A phenylalanine lies exposed on the helical face of this target, a four helix bundle protein from a Spirochaetia bacterium, with leucines nearby and charged side chains around them. The binder is a 75-residue minibinder that lays its first two helices against this face.

Target sequence: MSVPEGKRTESKLEVQTKAKELALYTVTVCGNEKVFPKRDRWVITNRIVSTALTIMEEVDTANDIYVSTKGDFELRRNSQTIALASTAKLLGLIELAYLKYGIEENRMLFWTQLIFDTRELIKKWRQKDKERYCSIE

Starting binder sequence: MTQDQRDLAAFLRLALRIHRRMKAKGIKPTEGEKEVIRYQVASYQRAVREHEGEEGGPELEAIYRESKAAAAPLL

Predicted structure:
């Protein structure tokens, strides 16, 4: 049941897939002791992983909120907003890690592109929902 | 500057910093890595154009010029 049929928006599936891809990459990189030295990374590394997981989790939460009232819409939008803000937080955290640990440039470019793509998908999804539910009470 | 423009500027600034350090190390970016930078430049410039005339000013124009100049060698 990977792709529902009919009028399903591919942007919803795409945003969840990309957020999961970002979370997996972030967990993988942060677990690599050659990239994040074990001894003093626990403060920064834990925050990076937690932030990436928050993005994925808030995307999933927003997707799982059925909208039938304005209150439902606002809860869903709040999760989308937290996810969006968390992409900016993650960018700042990986920049700090880059400066502190000298993470490889090719890895950093790929990581920033994953965050960017996830951000853009969340932004578009949030705007589409605003338009879809503009008349809800 | 809108929050979207600030966020996009932050992405672009980090990508450009990474590219400058690659150059300083003598590391040539792959075509895929160049495309990352081009894409982020284009996204930022699009966001600038969408708000031009309402919130534009010297600060936004300076960032726009910086992004255009930094991207030129990659085109």
């Amino acid at each position: 049941m990977s792709v529902p049929e009919g009028k399903r928006t591919e942007s919803k599936l795409e945003v969840q897939t990309k957020a999961k891809e970002l979370a997996l990459y972030t967990v993988t990189v942060c677990g690599n002791e050659k990239v994040f030295p074990k001894r003093d990374r626990w403060v920064i590394t834990n925050r990076i992983v937690s932030t990436a997981l928050t993005i994925m989790e808030e995307v999933d939460t927003a997707n799982d909120i059925y909208v039938s009232t304005k209150g439902d819409f606002e809860l869903r939008r709040n999760s989308q907003t937290i996810a969006l803000a968390s992409t900016a937080k993650l960018l700042g955290l990986i920049e700090l890690a880059y400066l502190k640990y000298g993470i490889e440039e090719n890895r950093m470019l790929f990581w920033t592109q994953l965050i960017f793509d996830t951000r853009e998908l969340i932004k578009k999804w949030r705007q589409k929902d605003k338009e879809r539910y503009c008349s809800i009470e | 500057m809108t929050q979207d423009q600030r966020d996009l500027a932050a992405f672009l600034r980090l990508a450009l910093r990474i590219h400058r350090r690659m150059k300083a190390k003598g590391i040539k970016p792959t075509e895929g890595e160049k495309e990352v930078i081009r894409y982020q430049v284009a996204s930022y410039q699009r966001a600038v154009r969408e708000h031009e005339g309402e919130e534009g000013g010297p600060e936004l124009e300076a960032i726009y010029r910086e992004s255009k100049a930094a991207a030129a060698p990659l085109l």

That phenylalanine is the target's F116. Below, residues numbered 75 or lower belong to the binder and higher ones to the target. Each variant is compared with the template, meaning the best design so far. All structures and effects come from computation, and none has been measured in the laboratory.

## V36 and E66

What do V36->F and E66->K do together? In the starting binder, V36 on helix 2 touches the target's Q113, while E66 on helix 3 makes no lasting contact with the target.

Prediction: The pair is computed to be favorable, and both changes enter the template. F36 keeps Q113 and also reaches T112 and F116, while K66 stays out of the interface. The ring's wider coverage is the likelier cause, although the two changes are not separated.

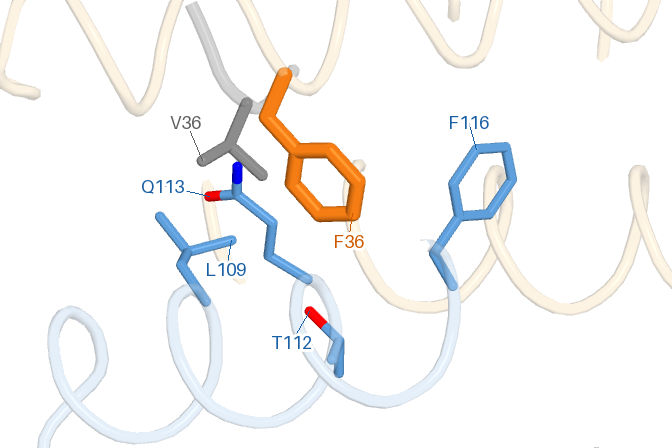
V36->F beside target residues L109, T112, Q113 and F116, with the old side chain in gray, the new one in orange and the target's residues in blue. These views use one predicted model apiece and draw its polar contacts as dashes; a bond that most other predictions lack is treated as absent in the text.

## L14 and E33

How does the binder respond to two shorter side chains, L14->V and E33->D? L14 on helix 1 lies against the target's L91, E95 and T112, and E33 on helix 2 against L109.

Prediction: Binding is expected to stay about the same, so the template stands. V14 gives up T112 but retains L91 and E95, and D33 still meets L109. Each keeps its chemical character and most or all of its contacts, which may explain the tolerance.

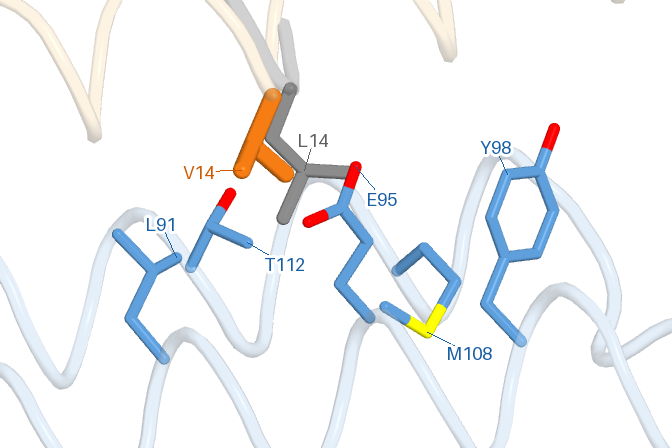
L14->V with target residues L91, E95, Y98, M108 and T112.

## R17, P58 and Y64

What follows from R17->L, P58->E and Y64->I? R17 on helix 1 forms a salt bridge with the target's E95 and touches Y98 and L99. The other two sit on helix 3, without persistent target contacts.

Prediction: This variant is predicted to strengthen binding and becomes the template. L17 touches only Y98, and E58 and I64 remain outside the interface. Elsewhere, F11 gains the target's T112, and F36 and I37 gain L109. The salt bridge appears dispensable, but the benefit could come from leucine's fit against tyrosine or from an indirect effect of helix 3.

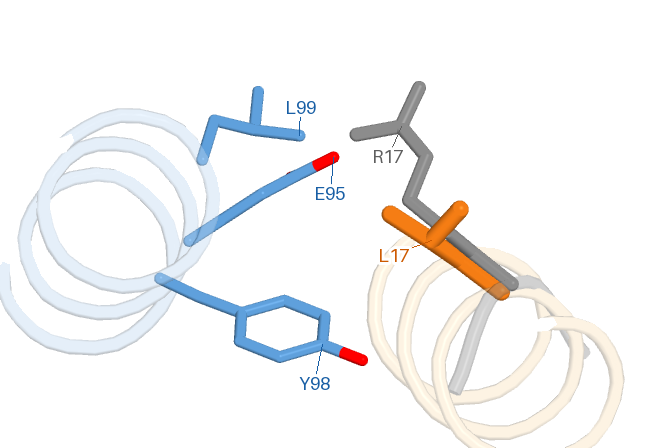
R17->L with target residues E95, Y98 and L99.

## F11 and Y39

What happens with F11->I and Y39->W? F11 on helix 1 nestles among the target's L91, T112, I115, F116 and R119, and Y39 on helix 2 leans on F116.

Prediction: The combination is computed to be unfavorable and is dropped. I11 reaches only L91 and F116, whereas W39 preserves the tyrosine's contact. Isoleucine probably fills this largely nonpolar patch less well than a broad ring, though the tryptophan may share the blame.

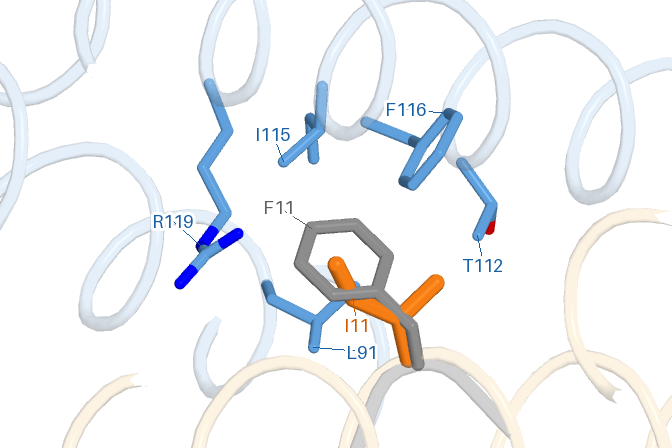
F11->I with target residues L91, T112, I115, F116 and R119.

## L8, E33 and Q40

How do L8->K, E33->I and Q40->V fare? L8 on helix 1 rests against the target's R119. On helix 2, E33 touches L109 and Q40 touches F116.

Prediction: Together they are predicted to weaken binding, and the template is retained. I33 and V40 keep the same partners, but K8 brings a positive charge close to R119 and K123. Repulsion is a plausible cause, as is the loss of the contacts that I18, M22 and I37 make with L109.

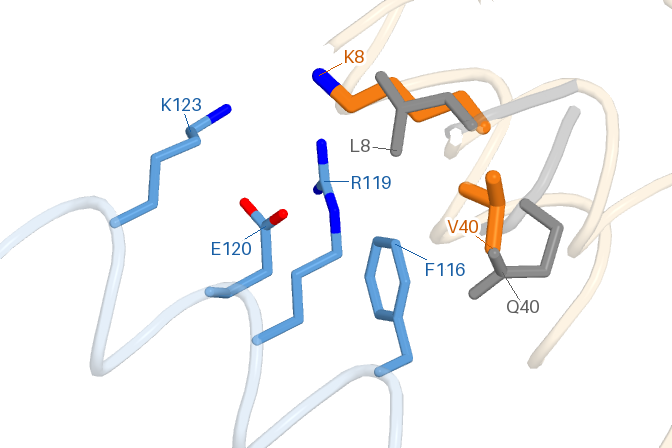
L8->K and Q40->V with target residues F116, R119, E120 and K123.

## D7, L8 and L14

What is the effect of D7->P, L8->V and L14->I, all on helix 1? D7 forms a salt bridge with the target's R119, L8 also touches R119, and L14 meets L91 and E95.

Prediction: The set is computed to be strongly unfavorable and is discarded. P7 still touches R119 but cannot pair with its charge, V8 loses steady contact, and I14 keeps the leucine's partners. Proline lacks a backbone amide hydrogen, and valine and isoleucine suit helices less well than leucine, so a less stable helix may be responsible.

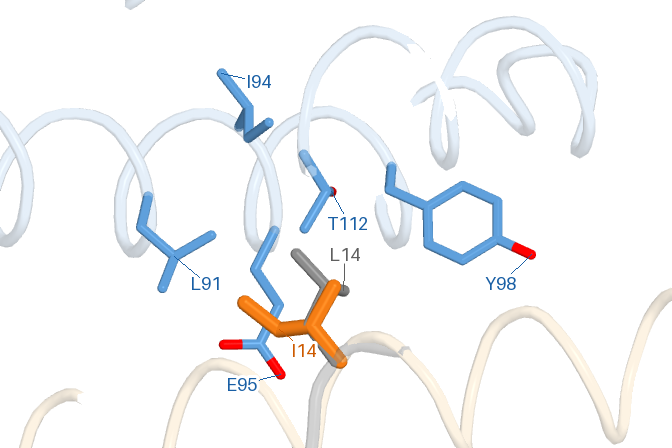
L14->I with target residues L91, I94, E95, Y98 and T112.

## D7, A10 and E33

What about D7->H, A10->V and E33->L? D7 pairs with the target's R119, its helix 1 neighbor A10 only grazes L91, and E33 lies against L109.

Prediction: Binding is predicted to weaken greatly, so none is adopted. H7 touches L84, A88 and R119 without the salt bridge, V10 settles against L91, and L33 keeps L109. Meanwhile I18, M22 and I37 all lose L109. Added bulk early in helix 1 may shift the binder and loosen the far end of the interface.

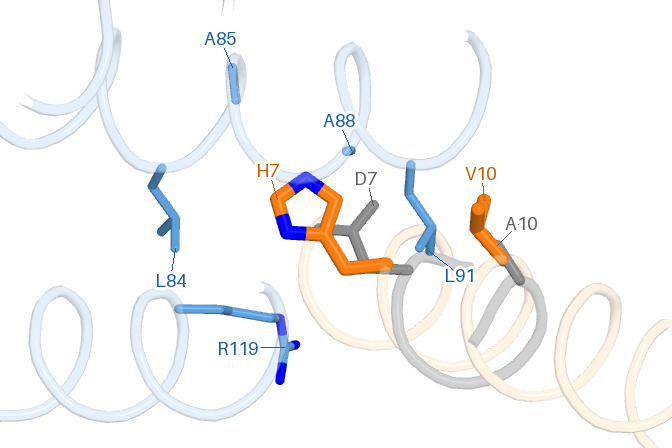
D7->H and A10->V with target residues L84, A85, A88, L91 and R119.

## K25 and I37

What comes of the conservative changes K25->R and I37->V? K25, at the end of helix 1, lies along the target's E105 and forms a salt bridge with it. I37 on helix 2 touches L109.

Prediction: The pair is computed to be unfavorable and is set aside. R25 preserves the salt bridge but not the close packing, V37 no longer holds L109, and F36 loses L109 too. Thinner coverage of that leucine could account for the result, although either change may contribute.

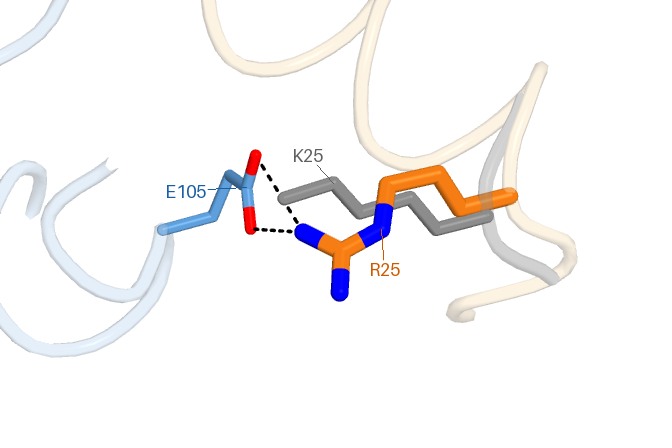
K25->R with target residue E105.

## F36

What does F36->L do by itself? The ring on helix 2 spans the target's L109, T112, Q113 and F116.

Prediction: The change is predicted to strengthen binding, and L36 joins the template. Leucine keeps L109 and Q113 and trades T112 and F116 for F110. Helix 1 adjusts as well: L14 gains Y98 and T112, while D7 gives up its salt bridge to R119 and touches A88. Leucine seems to fit the surface around L109 and F110 better, letting the whole binder settle differently.

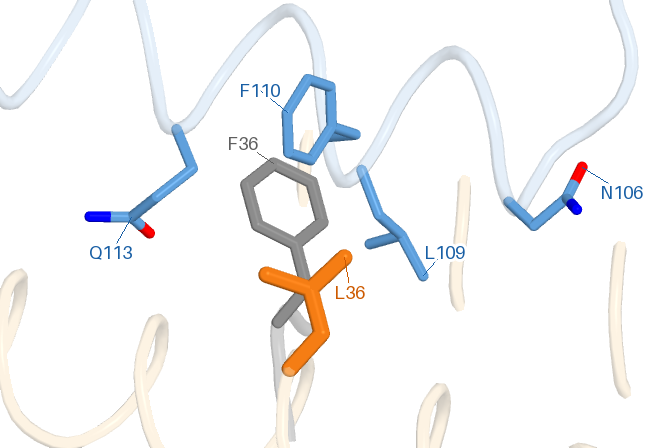
F36->L with target residues N106, L109, F110 and Q113, the old binder superimposed on the new pose.

## I18

How does I18->D affect the interface? I18 on helix 1 is surrounded by the target's Y98, E105, M108 and L109.

Prediction: This single change is computed to be highly unfavorable and is not kept. D18 merely brushes Y98, and on helix 2, Q40 loses hydrogen bonds to Q113 and the backbone of L109. A short, charged side chain is costly to bury among nonpolar groups and near a glutamate, which probably unseats the binder.

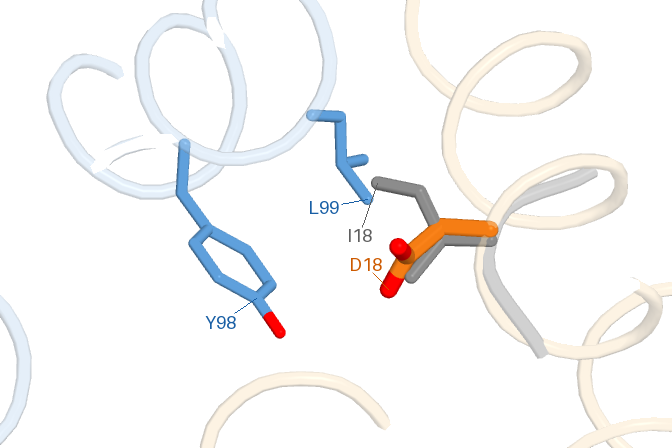
I18->D with target residues Y98 and L99, the old binder superimposed on the new pose.

## A10 and Y44

What results from enlarging two residues with A10->V and Y44->W? A10 is just within reach of the target's L91, and Y44 on helix 2 rests on F116.

Prediction: The variant is predicted to weaken binding, leaving the template as it is. V10 contacts L91, and W44 keeps F116 while adding a hydrogen bond to Q113. However, D7 loses A88 and S43 loses F116. The larger side chains may displace their neighbors, but the contacts offer no clear explanation.

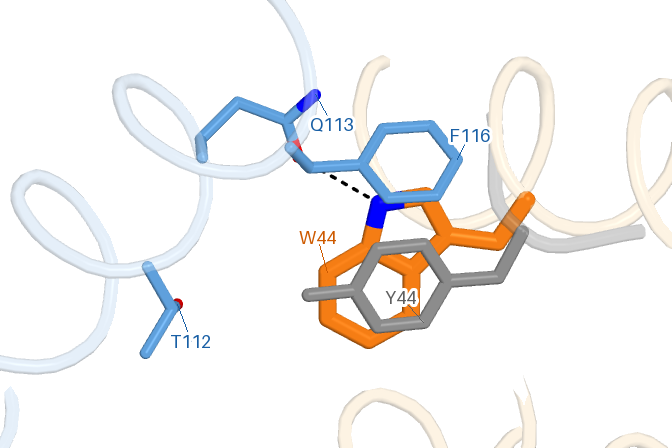
Y44->W with target residues T112, Q113 and F116.

## L8, L14 and Y39

What do L8->Y, L14->R and Y39->N bring? In the current template, L8 touches the target's F116, L14 covers L91, E95, Y98 and T112, and Y39 meets Q113.

Prediction: A large weakening of binding is computed, and the variant is dropped. Y8 keeps F116 and adds a hydrogen bond to E120, while N39 falls out of contact. R14 forms a salt bridge with E95 and keeps L91 but loses Y98 and T112. The new polar bonds may not repay the cost of placing a charge where leucine sat, though no change is isolated here.

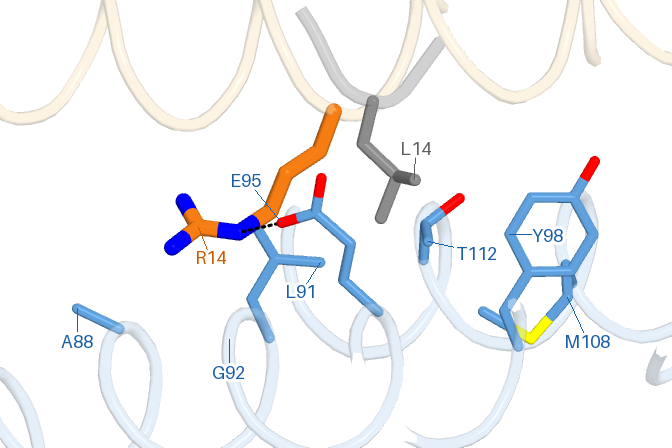
L14->R with target residues A88, L91, G92, E95, Y98, M108 and T112.

## R21

What does R21->I do? R21 on helix 1 lies against the ring of the target's Y98.

Prediction: The effect is computed to be neutral, and the template keeps arginine. I21 touches Y98 and E105, while L14 loses Y98. The positive charge apparently contributes little here.

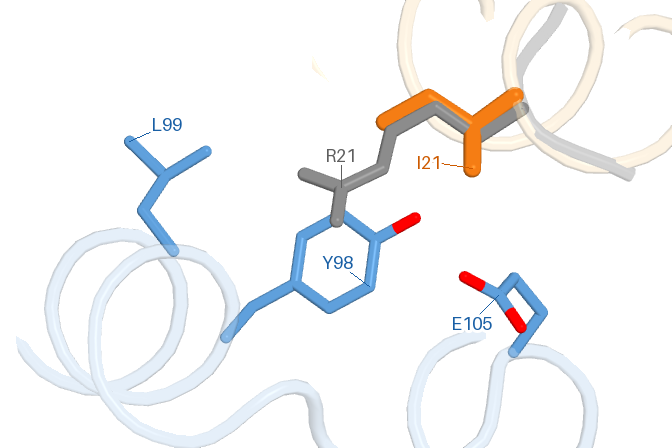
R21->I with target residues Y98, L99 and E105.

## F11 and L36

How do F11->N and L36->V play out? F11 contacts the target's L91, I115, F116 and R119, and L36 contacts L109, F110 and Q113.

Prediction: They are predicted to weaken binding sharply and are not carried forward. N11 makes a hydrogen bond to the backbone of T112 but loses I115 and R119, and V36 retains only Q113. Both helices give up nonpolar coverage, which the hydrogen bond seems unable to replace.

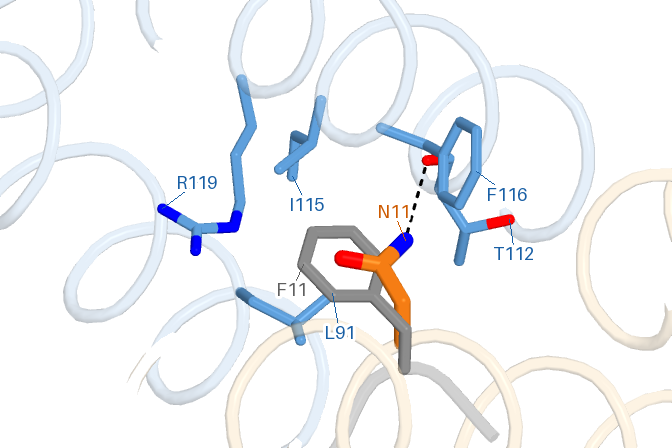
F11->N with target residues L91, T112, I115, F116 and R119.

## K25 and Q40

What is the outcome of K25->Q with Q40->L? K25 has its salt bridge to the target's E105, and Q40 now makes hydrogen bonds to T112, Q113 and the backbone of L109.

Prediction: The pair is computed to be very unfavorable, so the template stays. Q25 offers E105 a hydrogen bond in place of the salt bridge. L40 touches F116 and cannot make the glutamine's hydrogen bonds, and E33 loses its hydrogen bond to N106. Either change, or the accompanying shift in pose, could underlie the loss.

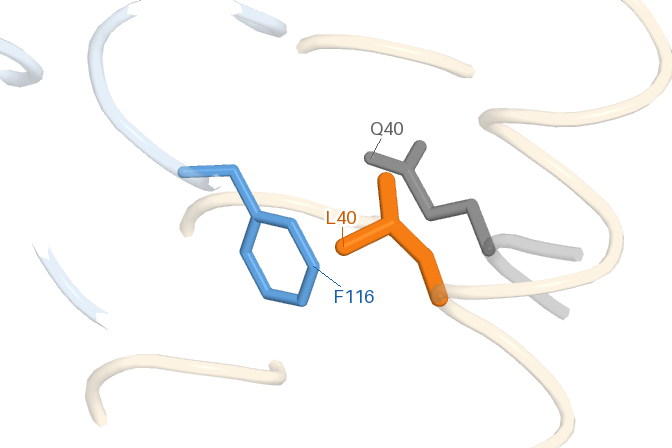
Q40->L with target residue F116, the old binder superimposed on the new pose.

## R21 and Y39

What happens when the charge reversal R21->E is combined with Y39->L? R21 touches the target's Y98, and Y39 touches Q113.

Prediction: Little change in binding is predicted, and neither is adopted. E21 leaves Y98 and sits near the like-charged E105, while L39 keeps Q113. Both positions probably lie at the rim, where water can soften a charge mismatch.

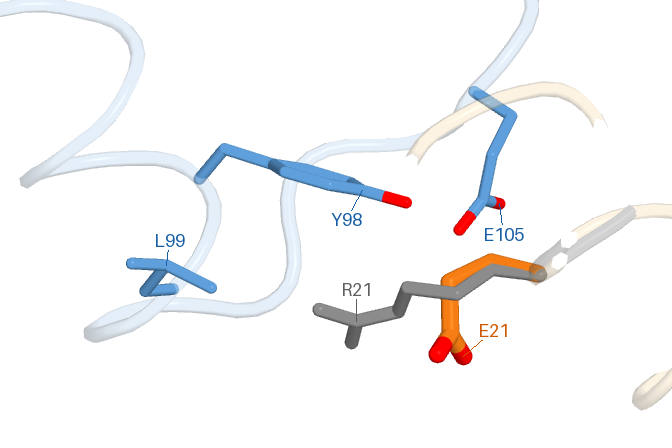
R21->E with target residues Y98, L99 and E105.

## Y39

What does Y39->N do alone? The tyrosine on helix 2 rests against the target's Q113.

Prediction: It is computed to be roughly neutral, and the template is unchanged. N39 hardly reaches Q113, so that contact seems to matter little. This suggests that the large loss with L8->Y, L14->R and Y39->N arises mainly from the helix 1 changes.

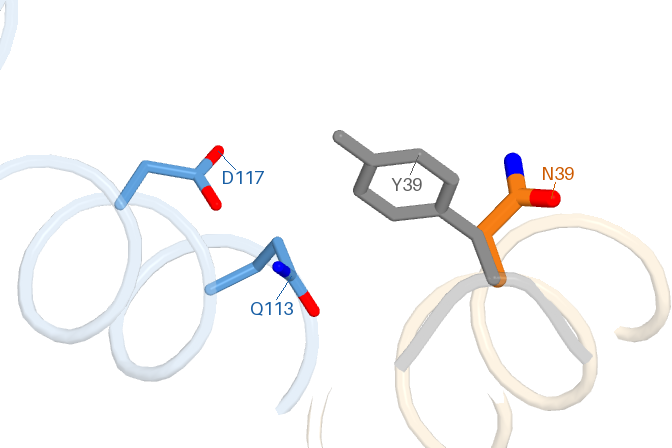
Y39->N with target residues Q113 and D117.

## R21 again

How does R21->L compare with the template, where arginine touches the target's Y98?

Prediction: Modelled binding is essentially unchanged, so R21 remains. L21 makes the same contact with Y98. With isoleucine and glutamate also tolerated, this position appears to have little preference.

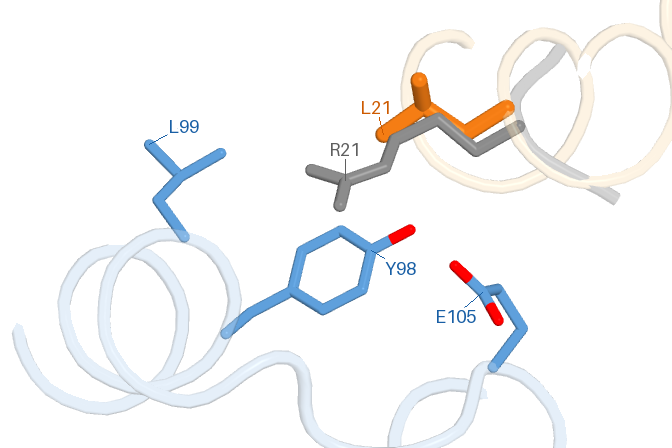
R21->L with target residues Y98, L99 and E105.

## D7, I27 and Q40

What do D7->E, I27->L and Q40->M add up to? D7 touches the target's A88, and I27, in the loop after helix 1, touches E105. Q40 is hydrogen bonded to T112, Q113 and the L109 backbone.

Prediction: The net effect is computed to be neutral, and the template holds. E7 keeps A88 and forms a salt bridge with R119, L27 keeps E105, and Y39 gains a hydrogen bond to D117. M40 lies against L109 and Q113 without the hydrogen bonds. These bonds therefore seem replaceable, although gains elsewhere may mask a cost.

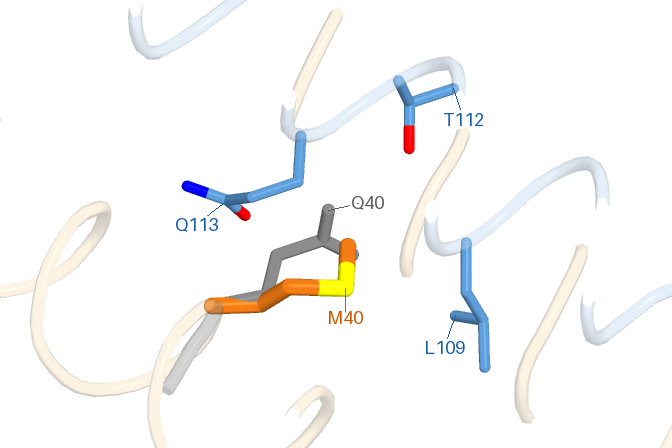
Q40->M with target residues L109, T112 and Q113.

## The resulting design

The best design overall is the template established by F36->L. It differs from the start by R17->L, V36->L, P58->E, Y64->I and E66->K. It is predicted to bind far more strongly than the starting binder, and its interface is modelled with confidence.

Final binder sequence: MTQDQRDLAAFLRLALLIHRRMKAKGIKPTEGEKELIRYQVASYQRAVREHEGEEGGEELEAIIRKSKAAAAPLL

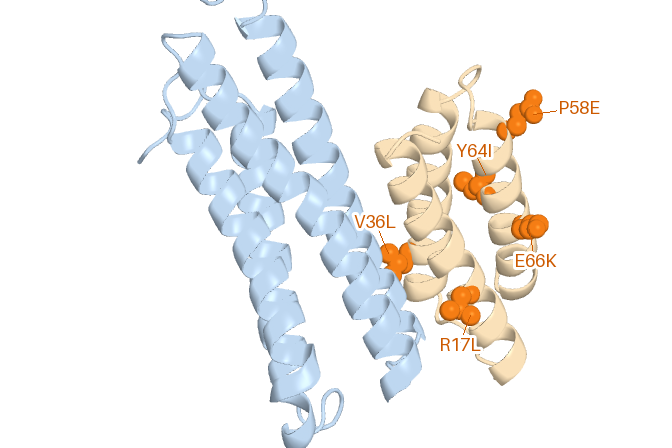
The whole final complex, with the target in pale blue, the binder in pale orange and the side chains that differ from the start as orange spheres.

## What this target wants

The predictions favor a binder that covers the target's nonpolar stripe with well-fitted hydrophobic side chains. The clearest evidence comes from single changes: position 18 favors isoleucine over aspartate among Y98, M108 and L109, and position 36 favors leucine over phenylalanine against L109 and F110. Combined changes also point to an aromatic ring at 11, facing L91, I115 and F116, and a nonpolar residue at 14, where leucine or valine serves. L17 against Y98 and I37 against L109 belong to the favored design, though neither is tested alone.

Around this core, the predictions support keeping K25 opposite the target's E105 and either glutamine or, in the one combination tried, methionine at 40. The binder's D4 pairs with R119 and K123 but is never varied. Positions 21 and 39 accept quite different side chains.

The predictions discourage charge at 18 and, less certainly, at 14, as well as a smaller residue at 11, a positive charge at 8, proline at 7 and extra bulk at 10. A new hydrogen bond or salt bridge is not expected to make up for lost coverage of the nonpolar stripe.